The starting design is a 64-residue minibinder that lays two helices against a calcium-mediated lectin domain-containing protein from Burkholderia dolosa.

Target sequence: MSASNTQISLQPNTRYGATVLVNSPVVQTVTLHIDGGNANGQQFVGSAASVTSNLGTYVFSTGASGKVTLDVTSDGASSSISVRDMLSSLGCVVAGASGKNDTHQLFNDALVVFNGPLK

Starting design: MSYKFLIKVLFKAVKYNEEFIKSLLEEDEGGSPELKEDYKKNESILKKVEKAYEQVEEEEEEEN

Structure prediction before any mutation:
């Protein structure tokens, strides 16, 4: 299912790190909404020419729901998002995004890594 | 996304986050107890990811 935003379930009232990476020369806009948390509405914008670019990294607390909403656009158009929950055994959850024009649909135009729980 | 790619991404991202937390601790001369716990927990995560990354690199060398 293609969605304009994607909900990610993290542990409630818990601290995590977040890091946003991009691998596309097409401008990526990544928006993170932390439901009830202490960092809300963070937006990261950028592109990468030939090397993965770090658009930002920070720490935050989830709210009572543990929900994070991720919205990614590629040159202004909504991207498809895939979440890799199986990496949680390493203390990480990865969300990857592919723009509509990514013929390979590798879900790596933009990446958001959550590392935690940290508390 | 392949497992090898994901592990390389995780190593890079968790290391960026570790360095960020460390920089906050240094600015605040040891930081808050919350930040110290963040750093310790993330160091544990980074060690797990680093071990997985080393295994991916070994597999690539053996295949070549």
């Amino acid at each position: 299912m293609s969605a304009s935003n994607t909900q990610i379930s993290l542990q409630p009232n818990t601290r995590y790190g977040a890091t946003v990476l991009v691998n596309s020369p097409v401008v990526q806009t990544v928006t993170l909404h932390i439901d009830g948390g202490n960092a809300n509405g963070q937006q990261f914008v950028g592109s990468a020419a030939s090397v993965t670019s770090n658009l930002g990294t920070y720490v935050f607390s989830t709210g009572a729901s543990g929900k994070v909403t991720l919205d990614v656009t590629s040159d202004g158009a909504s991207s498809s998002i895939s979440v890799r929950d199986m990496l949680s055994s390493l203390g990480c959850v990865v969300a990857g995004a592919s723009g509509k024009n990514d013929t390979h649909q590798l879900f790596n135009d933009a990446l958001v890594v959550f590392n935690g729980p940290l508390k | 996304m392949s497992y090898k790619f994901l592990i390389k991404v995780l190593f890079k991202a968790v290391k960026y986050n570790e360095e960020f937390i460390k920089s906050l601790l240094e600015e605040d001369e040891g930081g808050s107890p919350e930040l110290k716990e963040d750093y310790k927990k993330n160091e544990s995560i980074l060690k797990k990811v680093e071990k997985a990354y080393e295994q991916v690199e070994e597999e690539e060398e053996e295949e070549n």

The binder's first helix crosses the target's strands, resting on Leu111, Val94 and Val113 and continuing toward Thr19 and Thr57. Its second helix meets the target's Arg15 and the stretch from Asn115 to Leu118. All structures and outcomes here are computed, and no experiment supports them. Each candidate is built on, and compared with, the best design so far, called the template. Changed residues are always the binder's, and those they touch are the target's.

The first candidate is Y3I/K41Y/I45F. Tyr3 grazes Leu87, Lys41 lies against Leu118, and Ile45 rests on Gly91, Asn115 and Gly116. The combination is predicted to diminish binding sharply, and the binder cannot be placed with confidence. Two aromatic rings may crowd this end of the target, though no change is tested alone.

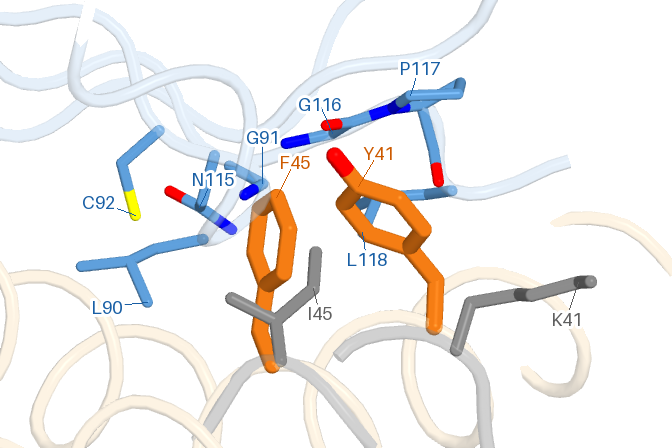
I45F and K41Y, overlaid on the template's pose near target Gly91, Asn115, Gly116 and Leu118, with old side chains gray, new ones orange and target residues blue. These views use one predicted model apiece and draw its polar contacts as dashes; only those that persist from model to model count as bonds in the text.

F5E/K41G/I45M revisits Lys41 and Ile45 and also replaces Phe5, which sits against Asn108 and Leu111. It underperforms badly in silico, with no reliable pose. Glutamate would put a charge beside a leucine, and glycine both removes a side chain and loosens a helix, so there are several possible causes.

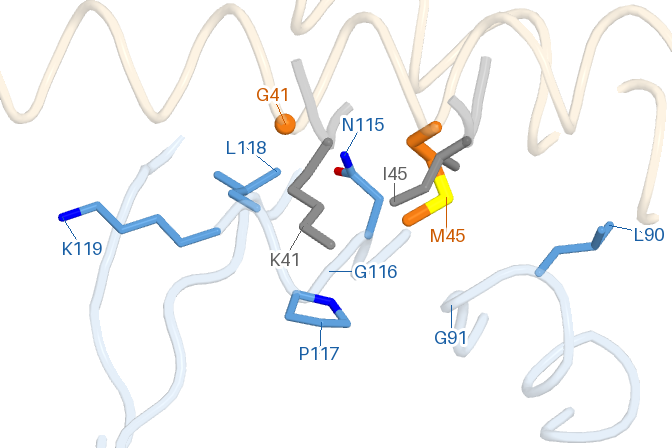
I45M and K41G near target Gly91, Asn115, Gly116 and Leu118.

Next comes F20H/D38S/A52E. Phe20 lies on Thr57 and Tyr58, Asp38 forms a salt bridge with Arg15 and touches Leu118, and Ala52 has no lasting contact. This set is predicted to boost binding and becomes the template. His20 keeps the old ring's partners, Glu52 stays clear of the target, and Ser38 hydrogen-bonds to Arg15 and the backbone of Leu118. A small hydroxyl may suit this spot better than a charge, but the credit cannot be divided, and the binder's Met1 also shifts from target Arg84 and Phe107 to Leu111.

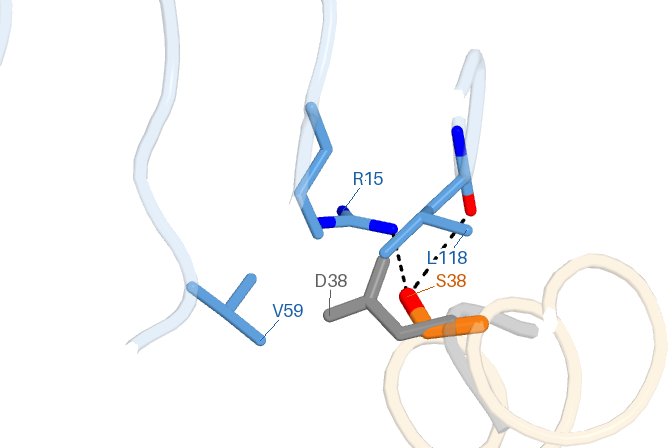
D38S with target Arg15, Val59 and Leu118.

F5S/S38Y/K48T replaces that hydrogen-bonding serine, along with Phe5 on Asn108 and Leu111, and Lys48, which brushes Ser89 and Leu90. The predicted effect is strongly deleterious, and no dependable pose emerges. Serine would leave Leu111 less covered, while tyrosine may be too large for position 38.

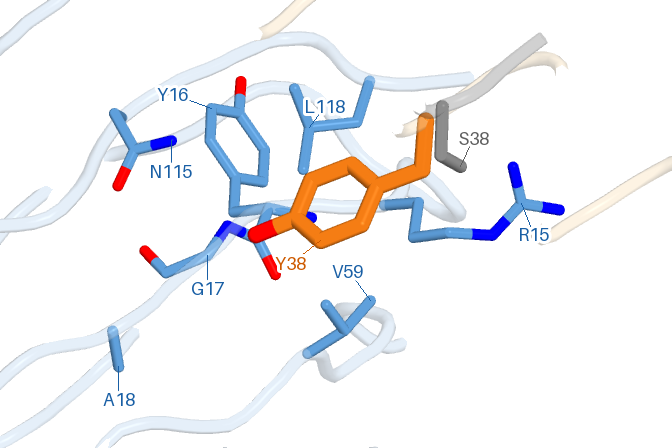
S38Y, overlaid on the template's pose near target Arg15, Val59 and Leu118.

In I7V/K12N/V14A, all the changes fall in the first helix. Ile7 and Lys12 only skim Leu90 and Thr52, respectively, while Val14 leans on Asn115. In silico, the candidate underperforms by a wide margin and its placement is uncertain. Trimming Val14 may leave a gap, and asparagine is a poorer helix former than lysine.

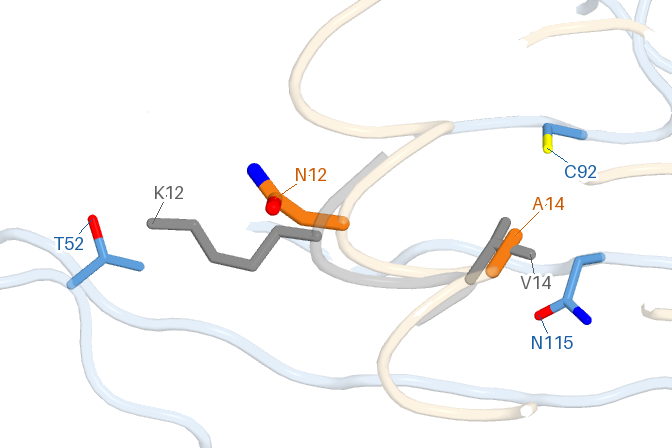
V14A and K12N, overlaid on the template's pose with target Thr52, Cys92 and Asn115.

F5T/K41W changes Phe5, still on Asn108 and Leu111, and Lys41, now alongside Leu118 and Lys119. Binding is predicted to diminish greatly, again without a trustworthy pose. Every replacement of Phe5 so far has been smaller and more polar, suggesting that its hydrophobic surface matters, although the bulky tryptophan could equally be responsible here.

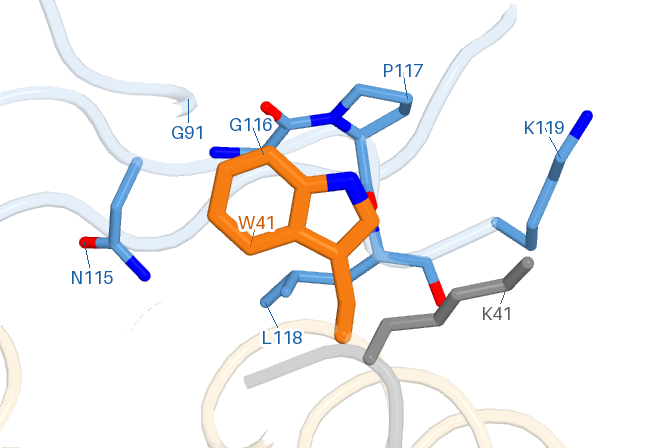
K41W, overlaid on the template's pose beside target Asn115 through Lys119.

Y3Q/E37D alters Tyr3, which in this template rests on Met86, and Glu37, which lies against Lys119. The pair is predicted to be neutral, so the template stays. Gln3 hydrogen-bonds to Arg84, and the shorter Asp37 just reaches Leu118 and Lys119. Both positions may be tolerant, or a small gain may offset a small loss.

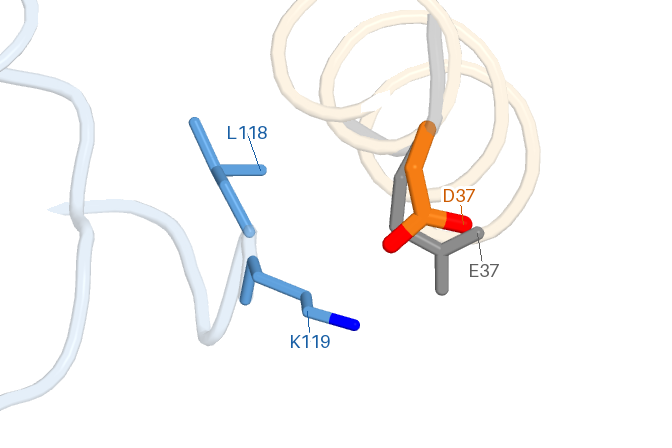
E37D with target Leu118 and Lys119.

L10W/E37M/I45V reaches into the hydrophobic patch where Leu10 meets Cys92, Val94 and Val113. It also changes Glu37 by Lys119 and Ile45 by Gly91, Asn115 and Gly116. The candidate heavily underperforms in silico and finds no convincing pose. Tryptophan plausibly overfills a space suited to leucine, though the other changes may contribute.

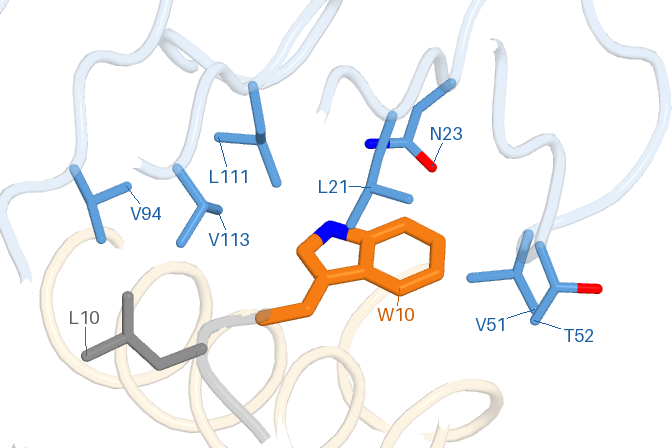
L10W with target residues including Val94, Leu111 and Val113.

M1I/A13T introduces two branched side chains. Met1 touches Leu111, while Ala13 sits against Thr19 and Val113 and hydrogen-bonds to Thr19 through its backbone. These changes are predicted to be highly deleterious, leaving the pose unresolved. A backbone hydrogen bond implies close approach, so threonine may not fit at position 13; the part played by Ile1 is unknown.

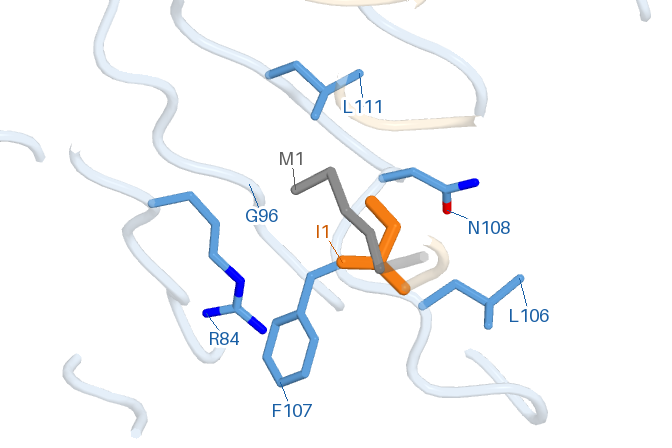
M1I, overlaid on the template's pose near target Arg84, Phe107 and Leu111.

L10A/N17R/K48E changes Leu10 on its hydrophobic patch, Asn17 against Thr57 and Asn115, and Lys48 at the fringe of Ser89 and Leu90. It is predicted to diminish binding substantially. Ala10 retains Cys92 but loses Val94 and Val113. Arg17 reaches Gly17 and Val59 and hydrogen-bonds to Thr57, giving up Asn115, while Glu48 grazes Leu90. The binder's Ala13 also loses its hydrogen bond to target Thr19. The new contacts apparently cannot make up for a less well seated first helix.

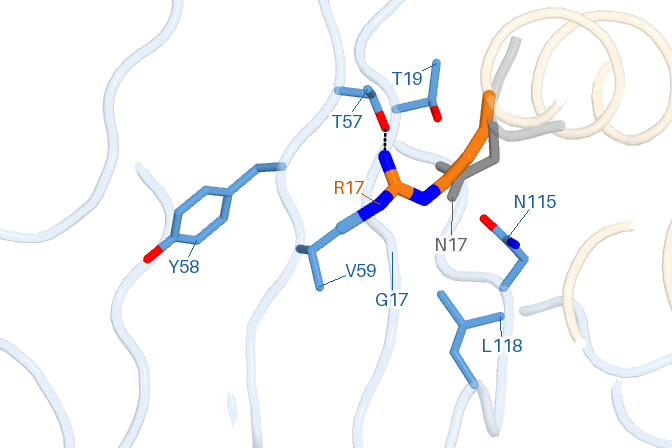
N17R with target Gly17, Thr57, Val59 and Asn115.

H20F/S38Y restores the original ring where His20 meets Thr57 and Tyr58, and replaces the serine bonded to Arg15 and Leu118. This candidate underperforms severely in silico. Phe20 has the same partners as histidine, and Tyr38 hydrogen-bonds to Arg15 while spreading over Val59, Leu118 and Lys119. However, the bond to the Leu118 backbone disappears, and the binder's Ile45 leaves target Gly91. The tyrosine may displace the second helix despite its broader contact, though an effect of Phe20 cannot be excluded.

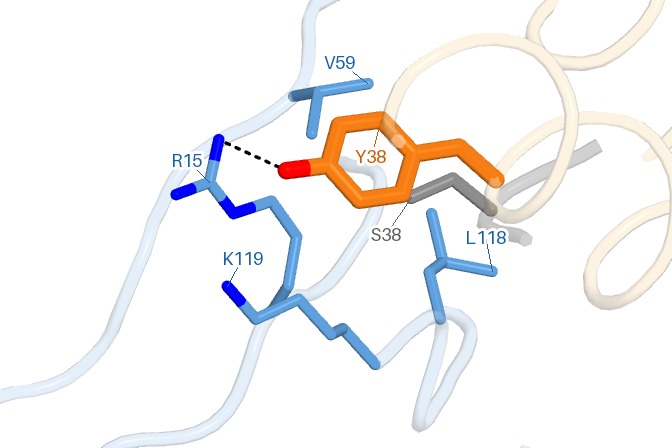
S38Y with target Arg15, Val59, Leu118 and Lys119.

V9I/L10W/I45T changes Val9, which rests on Leu111, together with Leu10 on Cys92, Val94 and Val113, and Ile45 near Asn115 and Gly116. A large drop in binding is predicted, and the binder has no well-defined position. Trp10 recurs with different companions and the same result, which supports crowding, but both candidates also alter Ile45.

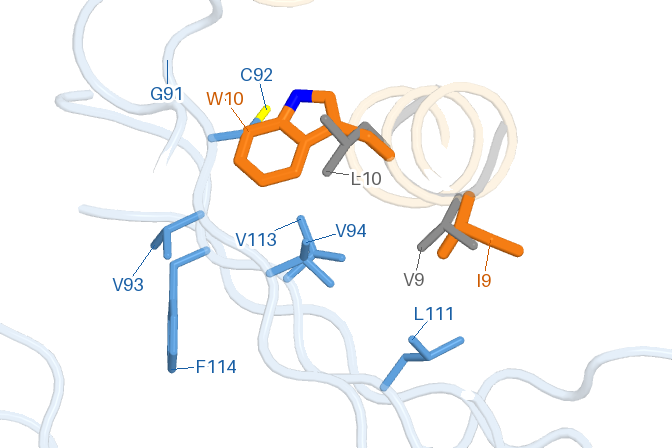
L10W and V9I, overlaid on the template's pose near target Cys92, Val94, Leu111 and Val113.

V9I/Y16H pairs the same change beside Leu111 with one at Tyr16, whose ring spans Thr19, Leu21, Asn54 and Thr57. Modest as they look, the changes are predicted to be very deleterious and yield no credible pose. Histidine may cover too little of that surface, or the extra carbon of isoleucine may push against Leu111.

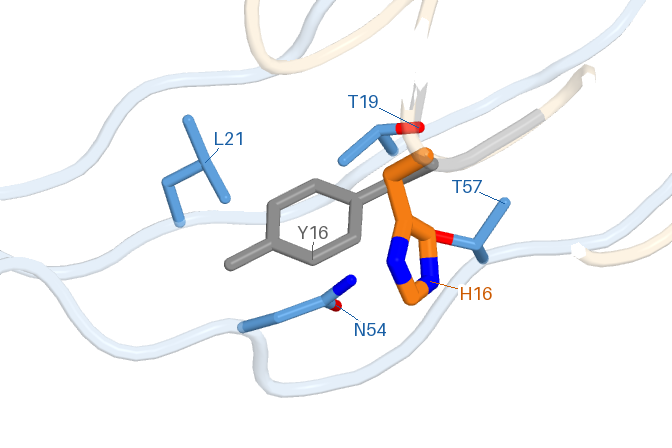
Y16H, overlaid on the template's pose with target Thr19, Leu21, Asn54 and Thr57.

F5L/K12L/Y16Q removes the rings of Phe5, by Asn108 and Leu111, and Tyr16, across Thr19 and its neighbors, and replaces Lys12 near Thr52. It underperforms markedly in silico, with the pose left in doubt. Leucine keeps position 5 hydrophobic, so the ring's size or shape may matter there, but losing Tyr16 could be explanation enough.

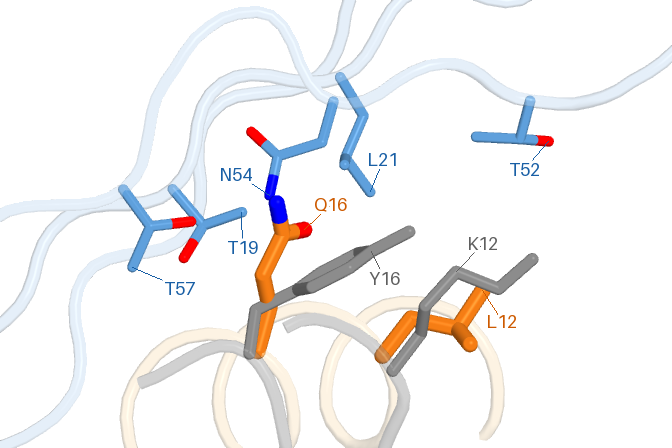
Y16Q and K12L, overlaid on the template's pose near target Thr19, Leu21, Thr52, Asn54 and Thr57.

F11Y/N42A changes Phe11, which has no persistent target contact, and Asn42, which hydrogen-bonds to Asn115 and touches Leu118. The prediction is essentially neutral, and the template is kept. Tyr11 remains away from the target, and Ala42 only brushes Leu118. The binder's Asn17 gains a hydrogen bond to target Asn115, which may compensate for the one lost.

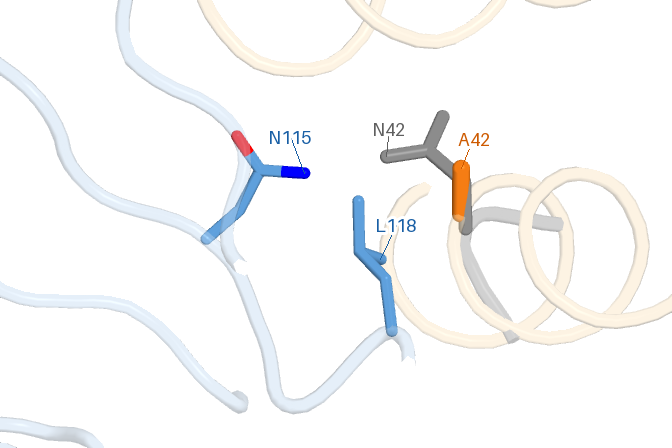
N42A with target Asn115 and Leu118.

L6A/K12L shortens Leu6, which presses on Arg84, Met86 and Val94, and replaces Lys12 at the edge of Thr52. The pair is predicted to be beneficial and becomes the template. Ala6 only skims its former partners, and Leu12 lightly touches Leu21 and Thr52. The binder's Met1 now settles on target Arg84 and Val94 and makes a backbone hydrogen bond to Ser82. Alanine may have made room for the methionine, although Leu12 could also help.

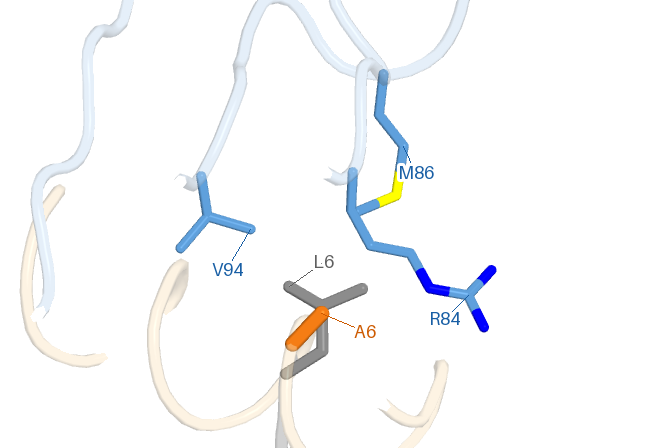
L6A with target Arg84, Met86 and Val94.

A13G/N42A removes the methyl group of Ala13 from Thr19 and Val113, and again replaces Asn42 beside Asn115 and Leu118. It is predicted to diminish binding drastically, and no secure pose is found. Because N42A was tolerated alongside F11Y in the previous template, suspicion falls on glycine, which would remove packing and make the helix more flexible.

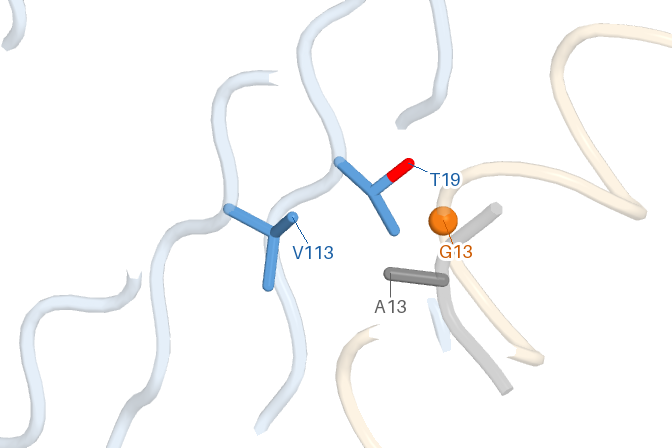
A13G, overlaid on the template's pose with target Thr19 and Val113.

The best design overall carries L6A/K12L/F20H/D38S/A52E. It far outperforms the starting design in silico, and its interface is predicted with confidence.

Final design: MSYKFAIKVLFLAVKYNEEHIKSLLEEDEGGSPELKESYKKNESILKKVEKEYEQVEEEEEEEN

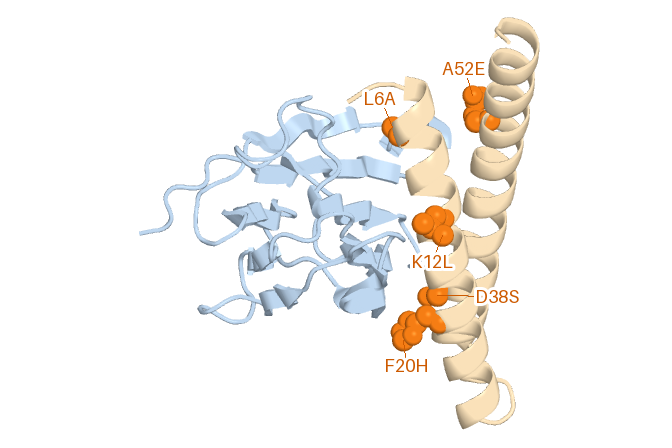
The whole final complex, with the target pale blue, the binder pale orange and side chains that differ from the start as orange spheres.

For this target, the predictions favor a closely fitted first helix. On the binder, that means phenylalanine at position 5 and valine at 9 over target Leu111, and leucine at 10 against target Cys92, Val94 and Val113. It also means alanine at 13 and tyrosine at 16 around target Thr19, with Val14 and Asn17 beside target Asn115. A small residue at position 6, paired with leucine at 12, is favored and appears to let the binder's Met1 settle.

On the second helix, the predictions favor serine at 38, introduced together with His20 and Glu52, where it can bond to target Arg15 and the Leu118 backbone. They also favor keeping the binder's Lys41 and Ile45, while positions 3, 11, 37 and 42 appear to allow some variation. The changes to avoid are resizing positions 10 or 13, removing the rings at 5 or 16, and adding bulky aromatics at 38, 41 or 45. Since changes were always tested in groups, these preferences are inferences, best supported where a pattern recurs.